How does a binder grip a surface where charged and greasy groups lie side by side? On this redox-active disulfide protein from Methanobrevibacter, a helix presents glutamates and an arginine next to methionine and alanine, while nearby loops offer hydroxyls and exposed backbone. A nanobody has to cover the nonpolar parts without leaving the polar ones buried and unpaired.

The target sequence: MVYKVEVFTSPTCPHCPGAVRLVEKAKEELGDALDVTIYNTAEAEAMEIARKYHIMYVPTIIIDGEIKFQGAPSYDELMAELK

The starting nanobody: QVQLQESGGGLVQPGGSLRLSCAASGSISSIDVMGWYRQTPGNQRELVATISSGGSTDYADSLKGRFTISRENAENTVYLQMNSLKPEDTAIYYCKYFAEEPGGRLAEYWGQGTQVTVSS

A model of the two together, with the target as the first chain:
Amino acid sequence: MVYKVEVFTSPTCPHCPGAVRLVEKAKEELGDALDVTIYNTAEAEAMEIARKYHIMYVPTIIIDGEIKFQGAPSYDELMAELK
Amino acid sequence: QVQLQESGGGLVQPGGSLRLSCAASGSISSIDVMGWYRQTPGNQRELVATISSGGSTDYADSLKGRFTISRENAENTVYLQMNSLKPEDTAIYYCKYFAEEPGGRLAEYWGQGTQVTVSS
């Protein structure tokens, strides 16, 4: 089973690098079980996708099309959604 | 803070056309999405069309082909050209502005609405 993980970030977001690192760590552990995409809201295409998901804050982590975290979770919290 | 002013609504006969305008002012971002939504009494606002600052558009499926959204970034103004209007298009049309604010909050702003009435 492959999880589609989408992470929304912004250049002005101090917690966004931490959220990215957690998702990248999960990708290292789970390999091909994760399909990871990182979006930057400073890009117009990413902003439109954020609008469609009704995202109100960054970082936001979306798993299989559903918002799972607003803000950076713990690694344990993230991995619990991927098992 | 962002203010939105809609104009161009009114009364039109079936089959007619109207062009709505919405000018945004205040703290305008270089990366944003503007759009039009409409609302009839007793119902939630529904998407009509959006356009990003990069020019990408999205339309409600039932309206594609009759309505066209465009924007002029230099004036922070979005337009909705409405053709082949039907009585079912009667609604209050709202402009929406969506952008990131400092600190990572994504904010939406709404205009006051402009009435479109399609009636013989």
């Amino acid at each position: 089973m492959v999880y589609k993980v989408e992470v929304f970030t912004s250049p002005t977001c101090p917690h966004c690098p931490g959220a990215v690192r957690l998702v990248e760590k999960a990708k290292e552990e789970l390999g091909d079980a994760l399909d990871v995409t990182i979006y930057n809201t400073a890009e117009a295409e990413a902003m439109e996708i954020a609008r469609k998901y009704h995202i109100m804050y960054v970082p936001t982590i979306i798993i299989d099309g559903e918002i799972k975290f607003q803000g950076a979770p713990s690694y344990d919290e993230l991995m619990a959604e991927l098992k | 803070q962002v203010q939105l002013q809609e104009s161009g609504g009114g009364l039109v006969q079936p089959g007619g056309s109207l062009r709505l305008s919405c000018a945004a002012s205040g703290s305008i971002s270089s990366i944003d999405v503007m759009g039009w939504y409409r609302q009839t009494p007793g119902n939630q606002r529904e998407l009509v069309a959006t356009i990003s600052s990069g020019g990408s558009t999205d339309y409600a499926d039932s309206l594609k082909g009759r309505f066209t959204i465009s924007r002029e970034n230099a004036e922070n103004t979005v337009y909705l050209q409405m053709n082949s209007l039907k009585p079912e298009d009667t609604a209050i049309y709202y402009c929406k502005y969506f952008a990131e604010e400092p600190g990572g909050r994504l904010a939406e702003y709404w205009g006051q609405g402009t009435q479109v009435t399609v009636s013989s």

Every structure and effect on binding described here is a computed prediction, presumably a reasonable guess, and none has been measured. Numbering runs sequentially along each chain, without an antibody scheme. Target residues are always identified as such; all others belong to the binder, whose variable loops are CDR1, CDR2 and CDR3. Each variant is built on the running best and compared with it.

## Variant 1: F98M+G104F

What happens when CDR3 gives up an aromatic ring at one position and gains one at another, with F98M+G104F?

Result: The variant comes out ahead in the prediction and becomes the running best. F98 lay against target M47, A50 and R51, whereas M98 keeps only the methionine contact. F104 retains the backbone hydrogen bond to target V58 and adds packing against target C13 and P14. The pose also shifts, bringing framework residue Y37 into a hydrogen bond with target E48. Neither change can be credited separately.

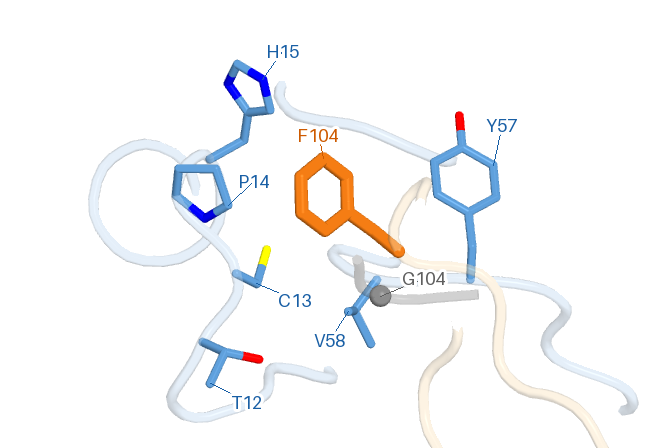
G104F beside target C13, P14 and V58, with the old side chain in gray, the new one in orange and target residues in blue. Dashes in these pictures mark polar contacts in a single prediction; the text counts only contacts that most of the models share.

## Variant 2: D58N+K96S+F104G

D58N+K96S+F104G removes a negative charge from CDR2, a positive charge from the base of CDR3, and the newly added ring. How does it fare?

Result: It is far superior by the score, and all three changes carry forward alongside M98. N58 rests on target A44 and E45 as the aspartate did, without putting a like charge near target E48. K96 sat close to the similarly positive target R51. S96 has no stable contact, but M98 and E108 now pack against that arginine, so relief of repulsion may contribute. G104 gives up the ring's packing and keeps the backbone bond to target V58. This comparison alone cannot apportion the gain.

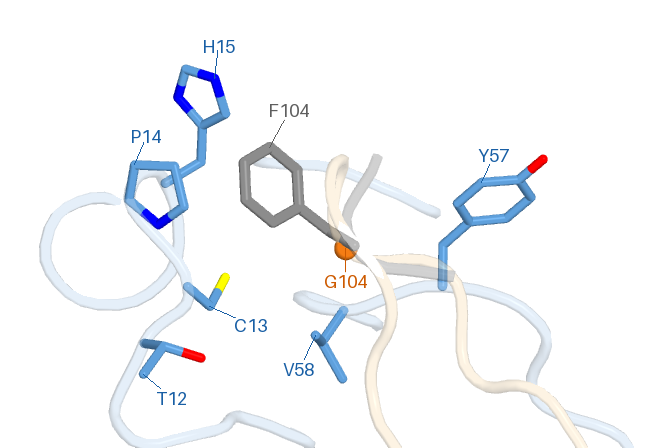
F104G with target C13, P14, Y57 and V58.

## Variant 3: N58S

Does it matter if N58S shortens this neutral, polar side chain in CDR2?

Result: The prediction is essentially level, and N58 stays. Serine lies against target A44 and E45 just as asparagine does, which suggests that the amide contributes nothing special.

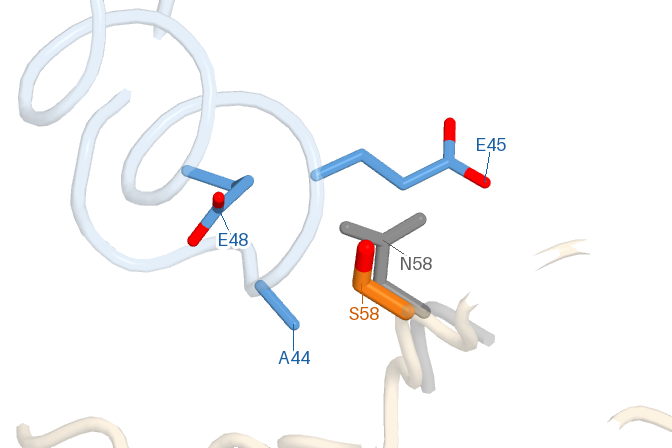
N58S near target A44, E45 and E48.

## Variant 4: I31R+G104S+L106A

What follows from I31R+G104S+L106A, which puts a charge in CDR1 while adding a hydroxyl and trimming a leucine in CDR3?

Result: This variant comes out far behind in the prediction. I31 covered target P11 and A42, but R31 finds no lasting partner. L106 packed against target M56 and V58 and made a backbone hydrogen bond to the former. Now the binder sits differently: A106 pairs with the backbone of target V58, and position 104 leaves that residue for target H15 and A72. Lost hydrophobic anchoring is a plausible cause, though the changes are not separated.

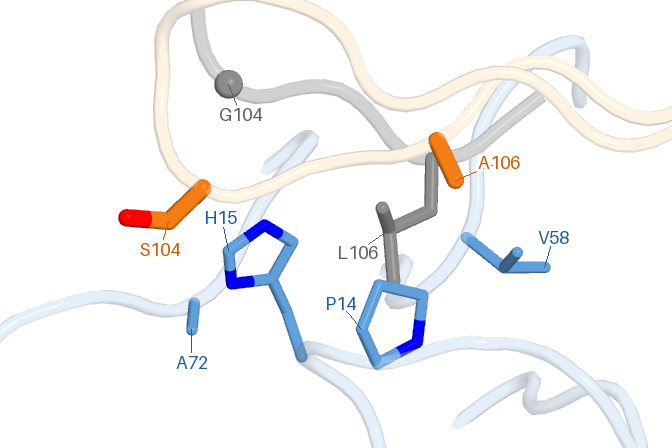
L106A and G104S, with the old binder laid onto the new pose, near target P14, H15, V58 and A72.

## Variant 5: M98Y+E100R+E108L

How does the design respond when M98Y+E100R+E108L gives CDR3 a tyrosine and replaces two of its acids?

Result: By the score it is far inferior, and no reliable binding pose emerges. In the running best, M98 contacts target M47 and R51, E100 hydrogen-bonds to target S10 and T12, and E108 lies against target R51. Arginine cannot accept hydrogen bonds as glutamate does, and a more positive loop may suit the target's arginine poorly. Without a pose, these remain inferences.

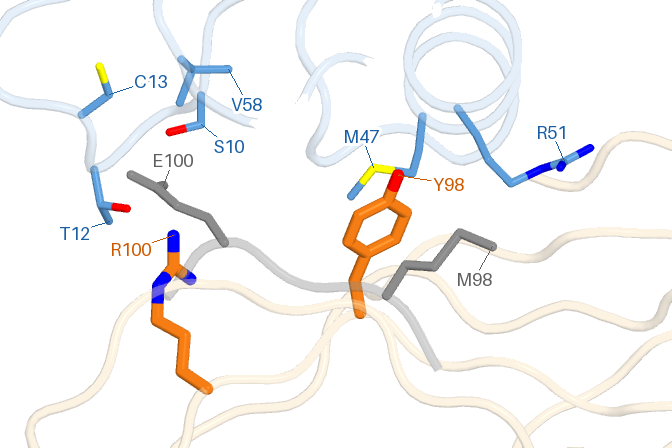
M98Y and E100R, with the variant laid onto the earlier design's pose, near target S10, T12, M47 and R51.

## Variant 6: V33Y+S96K

V33Y+S96K enlarges a CDR1 side chain and restores the lysine in CDR3. What is the effect?

Result: The pair falls far behind in the prediction, and the binder cannot be placed with confidence. V33 fits against target A44 and M47, where tyrosine may be too large. S96 has no regular partner, but lysine could bring back the repulsion with target R51. Either change, or both, may be responsible.

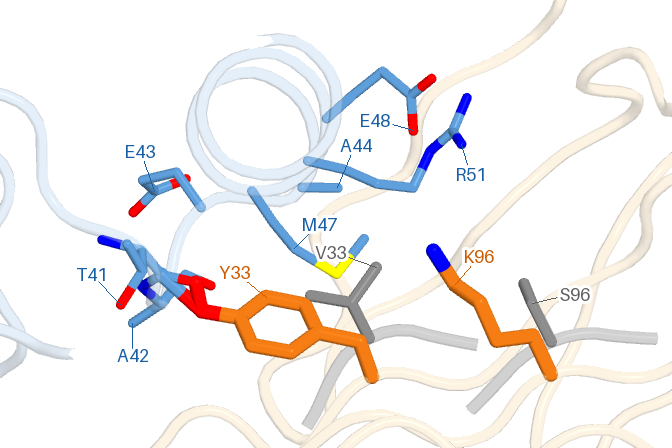
V33Y and S96K with target A44, M47, E48 and R51.

## Variant 7: V33G

What if V33G removes that CDR1 side chain altogether?

Result: The variant is far inferior by the score. Glycine only grazes target M47, where valine packed against both target A44 and M47. A new hydrogen bond from S52 to the backbone of target A42 does not make up the difference. Valine's nonpolar contact with the helix appears important, although glycine may also loosen the binder's own backbone.

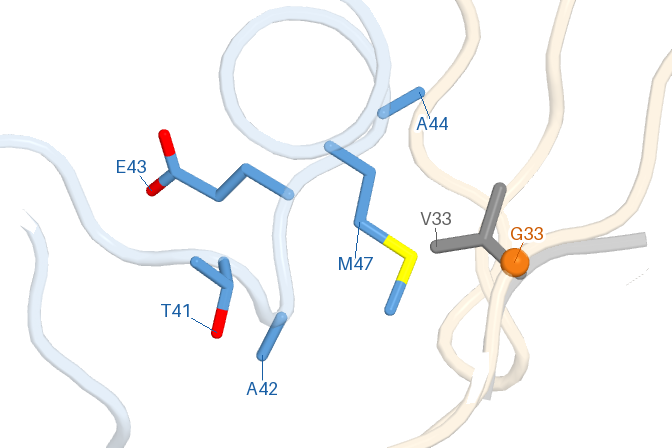
V33G beside target A42, A44 and M47.

## Variant 8: S56K

S56K exchanges a small hydroxyl side chain in CDR2 for a long, positive one. Does the prediction move?

Result: It is about even, so the running best stands. S56 hydrogen-bonds to target E43 and the backbone of target A44, while K56 merely brushes both and forms no salt bridge. Those bonds seem dispensable, perhaps because water can replace them.

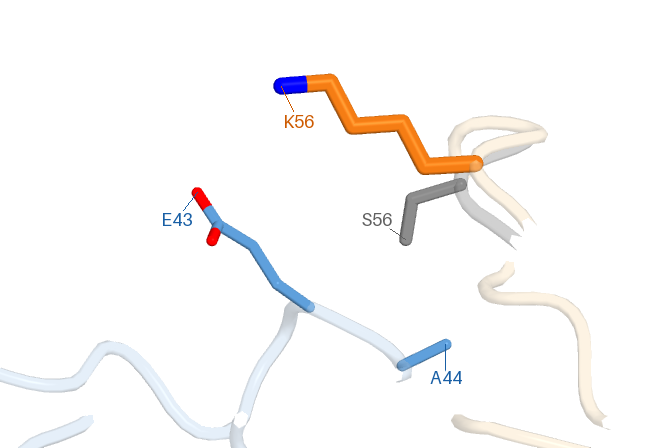
S56K next to target E43 and A44.

## Variant 9: S56T

And S56T, which keeps the hydroxyl and adds a methyl group?

Result: The two designs are roughly tied by the score, and serine remains. Threonine preserves the hydrogen bond to the backbone of target A44 but loses the one to target E43, which S52 now contacts. Elsewhere, E108 leaves target R51 with no evident net cost.

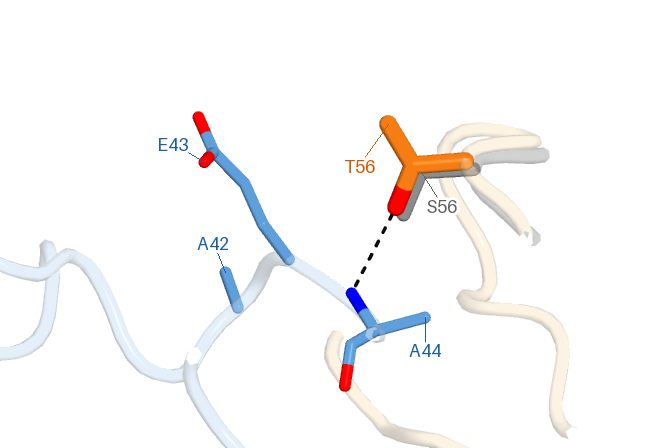
S56T with target A42, E43 and A44.

## Variant 10: A99R

What does A99R do by placing a large, charged side chain in CDR3?

Result: The prediction hardly changes, and A99 is kept. Alanine and arginine alike make only glancing contact with target M47, so the extra length probably points away from the interface. E100 picks up packing against target S10 and C13, without apparent benefit.

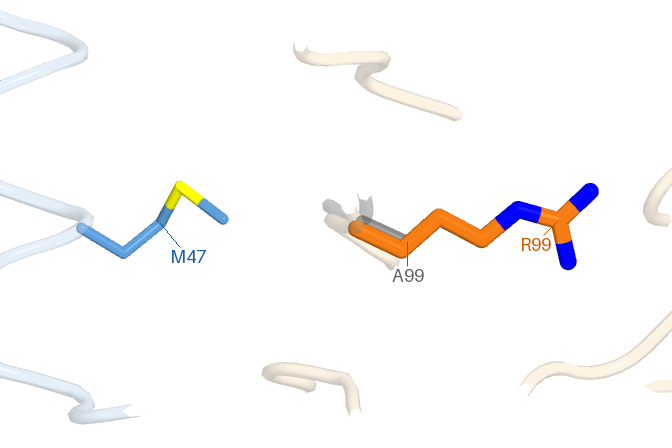
A99R near target M47.

## Variant 11: S52G

How does the design fare when S52G strips a small side chain from CDR2?

Result: It comes out level in the prediction and is not adopted. Serine and glycine both sit at the very edge of contact with target A42 and A44, suggesting that the hydroxyl has little to do here.

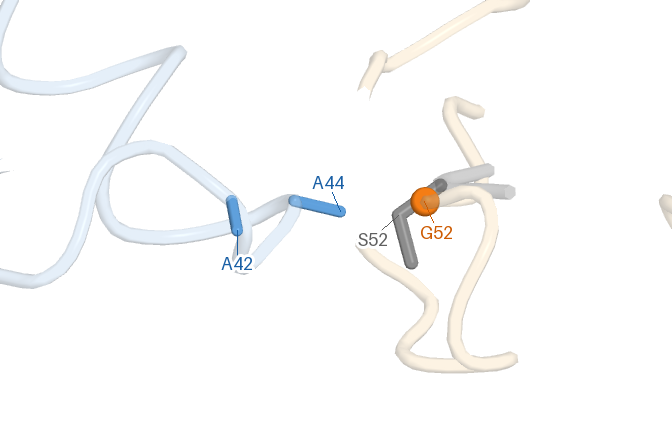
S52G beside target A42 and A44.

## Variant 12: I51Y

One position earlier in CDR2, what comes of swapping a branched side chain for an aromatic one with I51Y?

Result: By the score there is little to choose between them, and I51 stays. Isoleucine scarcely reaches target A44, and tyrosine has no persistent target contact, so the added ring supplies no new interface.

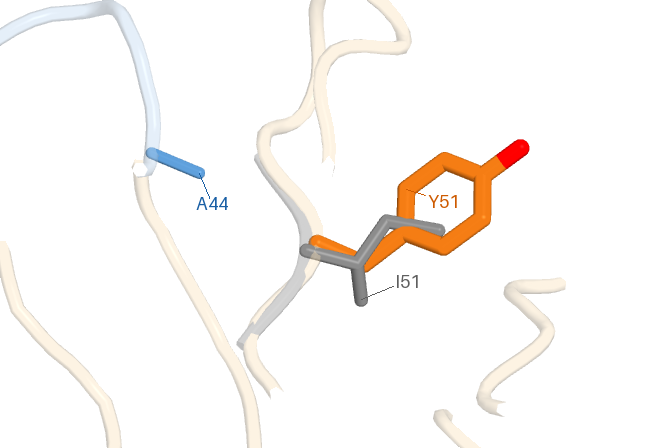
I51Y with target A44.

## Variant 13: S52V+S56K

What happens when S52V+S56K replaces two CDR2 serines at once?

Result: The variant lands far behind in the prediction, with no dependable pose. In the running best, S52 skirts target A42 and A44, and S56 hydrogen-bonds to target E43 and A44. Since S56K alone was neutral, suspicion falls on valine or on the combination. Position 52 accepts glycine, so it may lack room for a branched side chain, but valine is not tested alone.

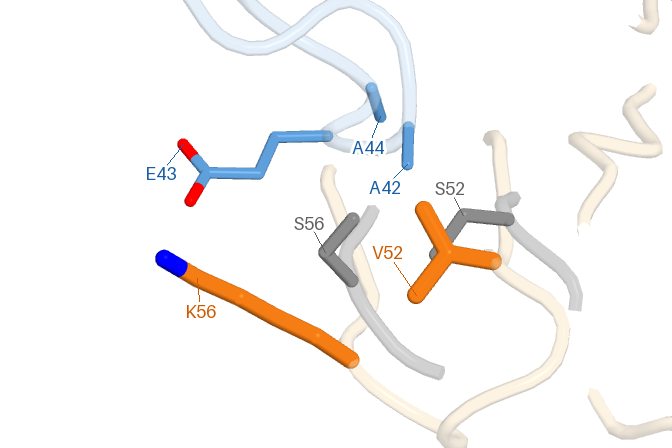
S52V and S56K near target A42, E43 and A44.

## Variant 14: N58D

N58D returns the original negative charge to CDR2. Does that make a difference?

Result: The variant is on a par by the score, and N58 is retained. Aspartate meets target A44 and E45 just as asparagine does. This suggests that the large gain in variant 2 owed little to D58N and more to K96S, F104G or both.

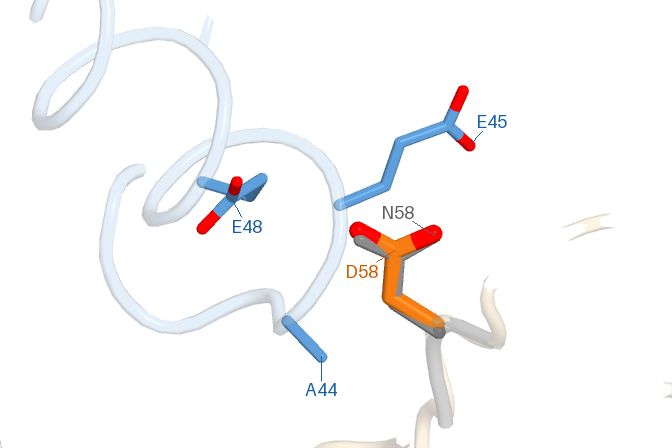
N58D beside target A44, E45 and E48.

## Variant 15: G103I

What is the effect of G103I, which gives a flexible CDR3 position a branched, hydrophobic side chain?

Result: The prediction stays about where it was, as does the running best. Isoleucine, like glycine, makes only fleeting contact with target Y57, and its extra nonpolar surface finds no firm partner.

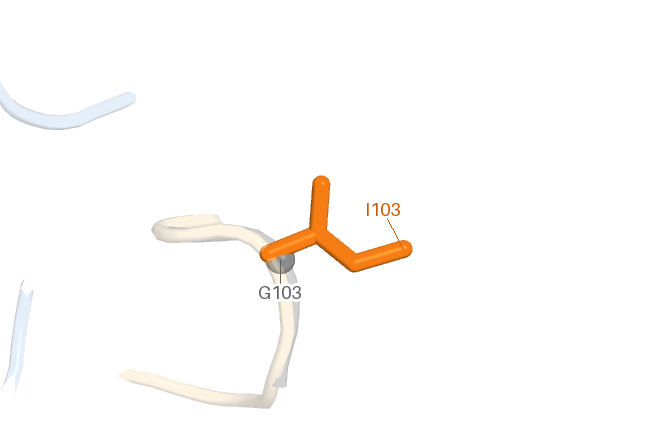
G103I, with no target residue close enough to be drawn.

## Variant 16: G103V

How about G103V, one carbon smaller than isoleucine at the same position?

Result: Valine comes out ahead in the prediction, and this variant becomes the running best. Where glycine hardly reached target Y57, V103 settles against target T12. L106 gains contact with target I55, while E100 loses target V58 and E108 loses target R51. Because isoleucine brought no gain, hydrophobicity or loop stiffening alone is an unlikely explanation. Valine may simply fit better, though the contacts do not show why isoleucine cannot do the same.

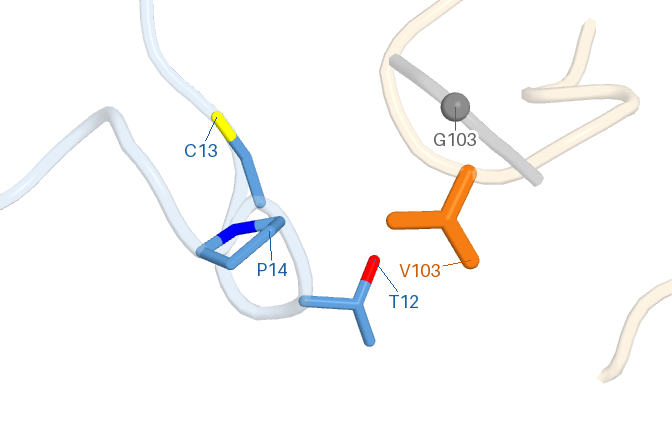
G103V with target T12, C13 and P14.

## Variant 17: E100H

E100H trades a CDR3 carboxylate for an imidazole ring. How does it compare?

Result: It is inferior by the score, so E100 stays. Glutamate hydrogen-bonds to target S10 and T12. Histidine instead lies against target S10, T41 and A42 and hydrogen-bonds to target T41. Meanwhile V103 loses target T12, and L106 loses target I55. The carboxylate probably suits this hydroxyl-bearing loop better and helps hold its CDR3 neighbours in place.

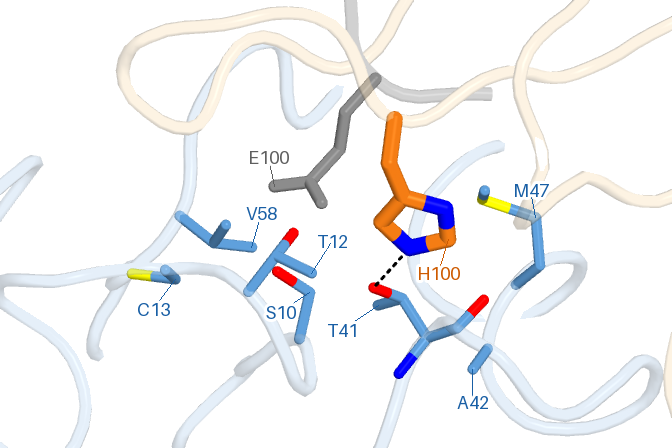
E100H among target S10, T12, T41 and A42.

## Variant 18: G104F

What does G104F do when the phenylalanine enters CDR3 as the only change?

Result: It comes out far behind in the prediction, and G104 is kept. The backbone bond to target V58 survives and the ring again meets target C13 and P14, but V103 loses target T12 and L106 loses target M47. The ring seems to gain its contacts at its neighbours' expense. Variant 1 may therefore have advanced despite F104, and variant 2 partly through its removal, although the surrounding sequence differed.

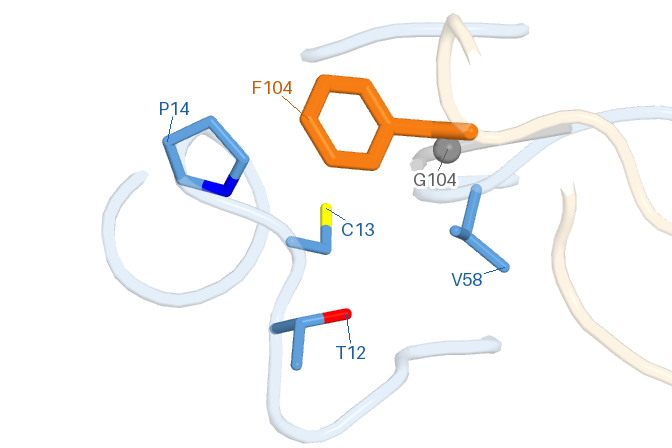
G104F beside target T12, C13, P14 and V58.

## The overall best

Variant 16 is the best design, far ahead of the start in the prediction and with a confidently modelled interface. It carries D58N+K96S+F98M+G103V, with position 104 back at its original glycine.

Its sequence: QVQLQESGGGLVQPGGSLRLSCAASGSISSIDVMGWYRQTPGNQRELVATISSGGSTNYADSLKGRFTISRENAENTVYLQMNSLKPEDTAIYYCSYMAEEPVGRLAEYWGQGTQVTVSS

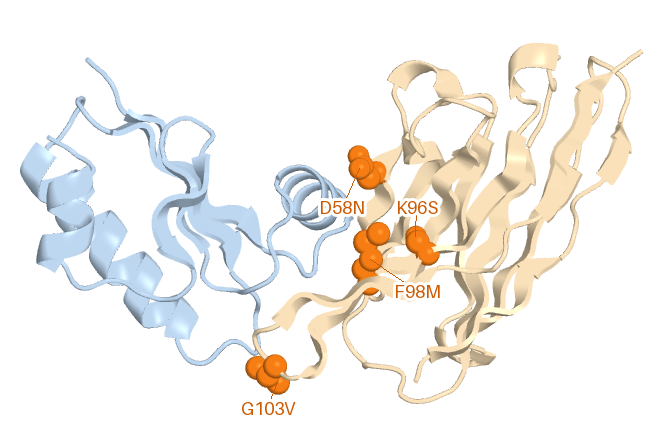
The whole final complex, with the target in pale blue, the binder in pale orange and the side chains that differ from the start as orange spheres.

## What this target wants

Along the target helix, the predictions favor moderately sized nonpolar side chains: V33 against target A44 and M47, and M98 against target M47 and R51. Y37 supplies hydrogen bonds to target E48 and R51. A small, neutral residue at 96 avoids placing a positive charge beside that arginine, though neither S96 nor M98 is tested alone.

Along the target loops, they favor glutamate at 100 for target S10 and T12, valine at 103 against target T12, and glycine at 104, paired with the backbone of target V58. L106 adds a backbone bond to target M56 and covers the hydrophobic patch of target M47, I55, M56 and V58.

Positions 51, 56, 58 and 99 tolerate the single changes tried, and 52 accepts serine or glycine. The predictions argue against removing the side chain at 33, or placing histidine at 100 or phenylalanine at 104. On the weaker evidence of combined changes, they also discourage extra bulk at 33 or 52, positive charge at 31, 96 or 100, and trimming L106. They favor a new contact when it leaves the main helix packing and the fit of CDR3 intact.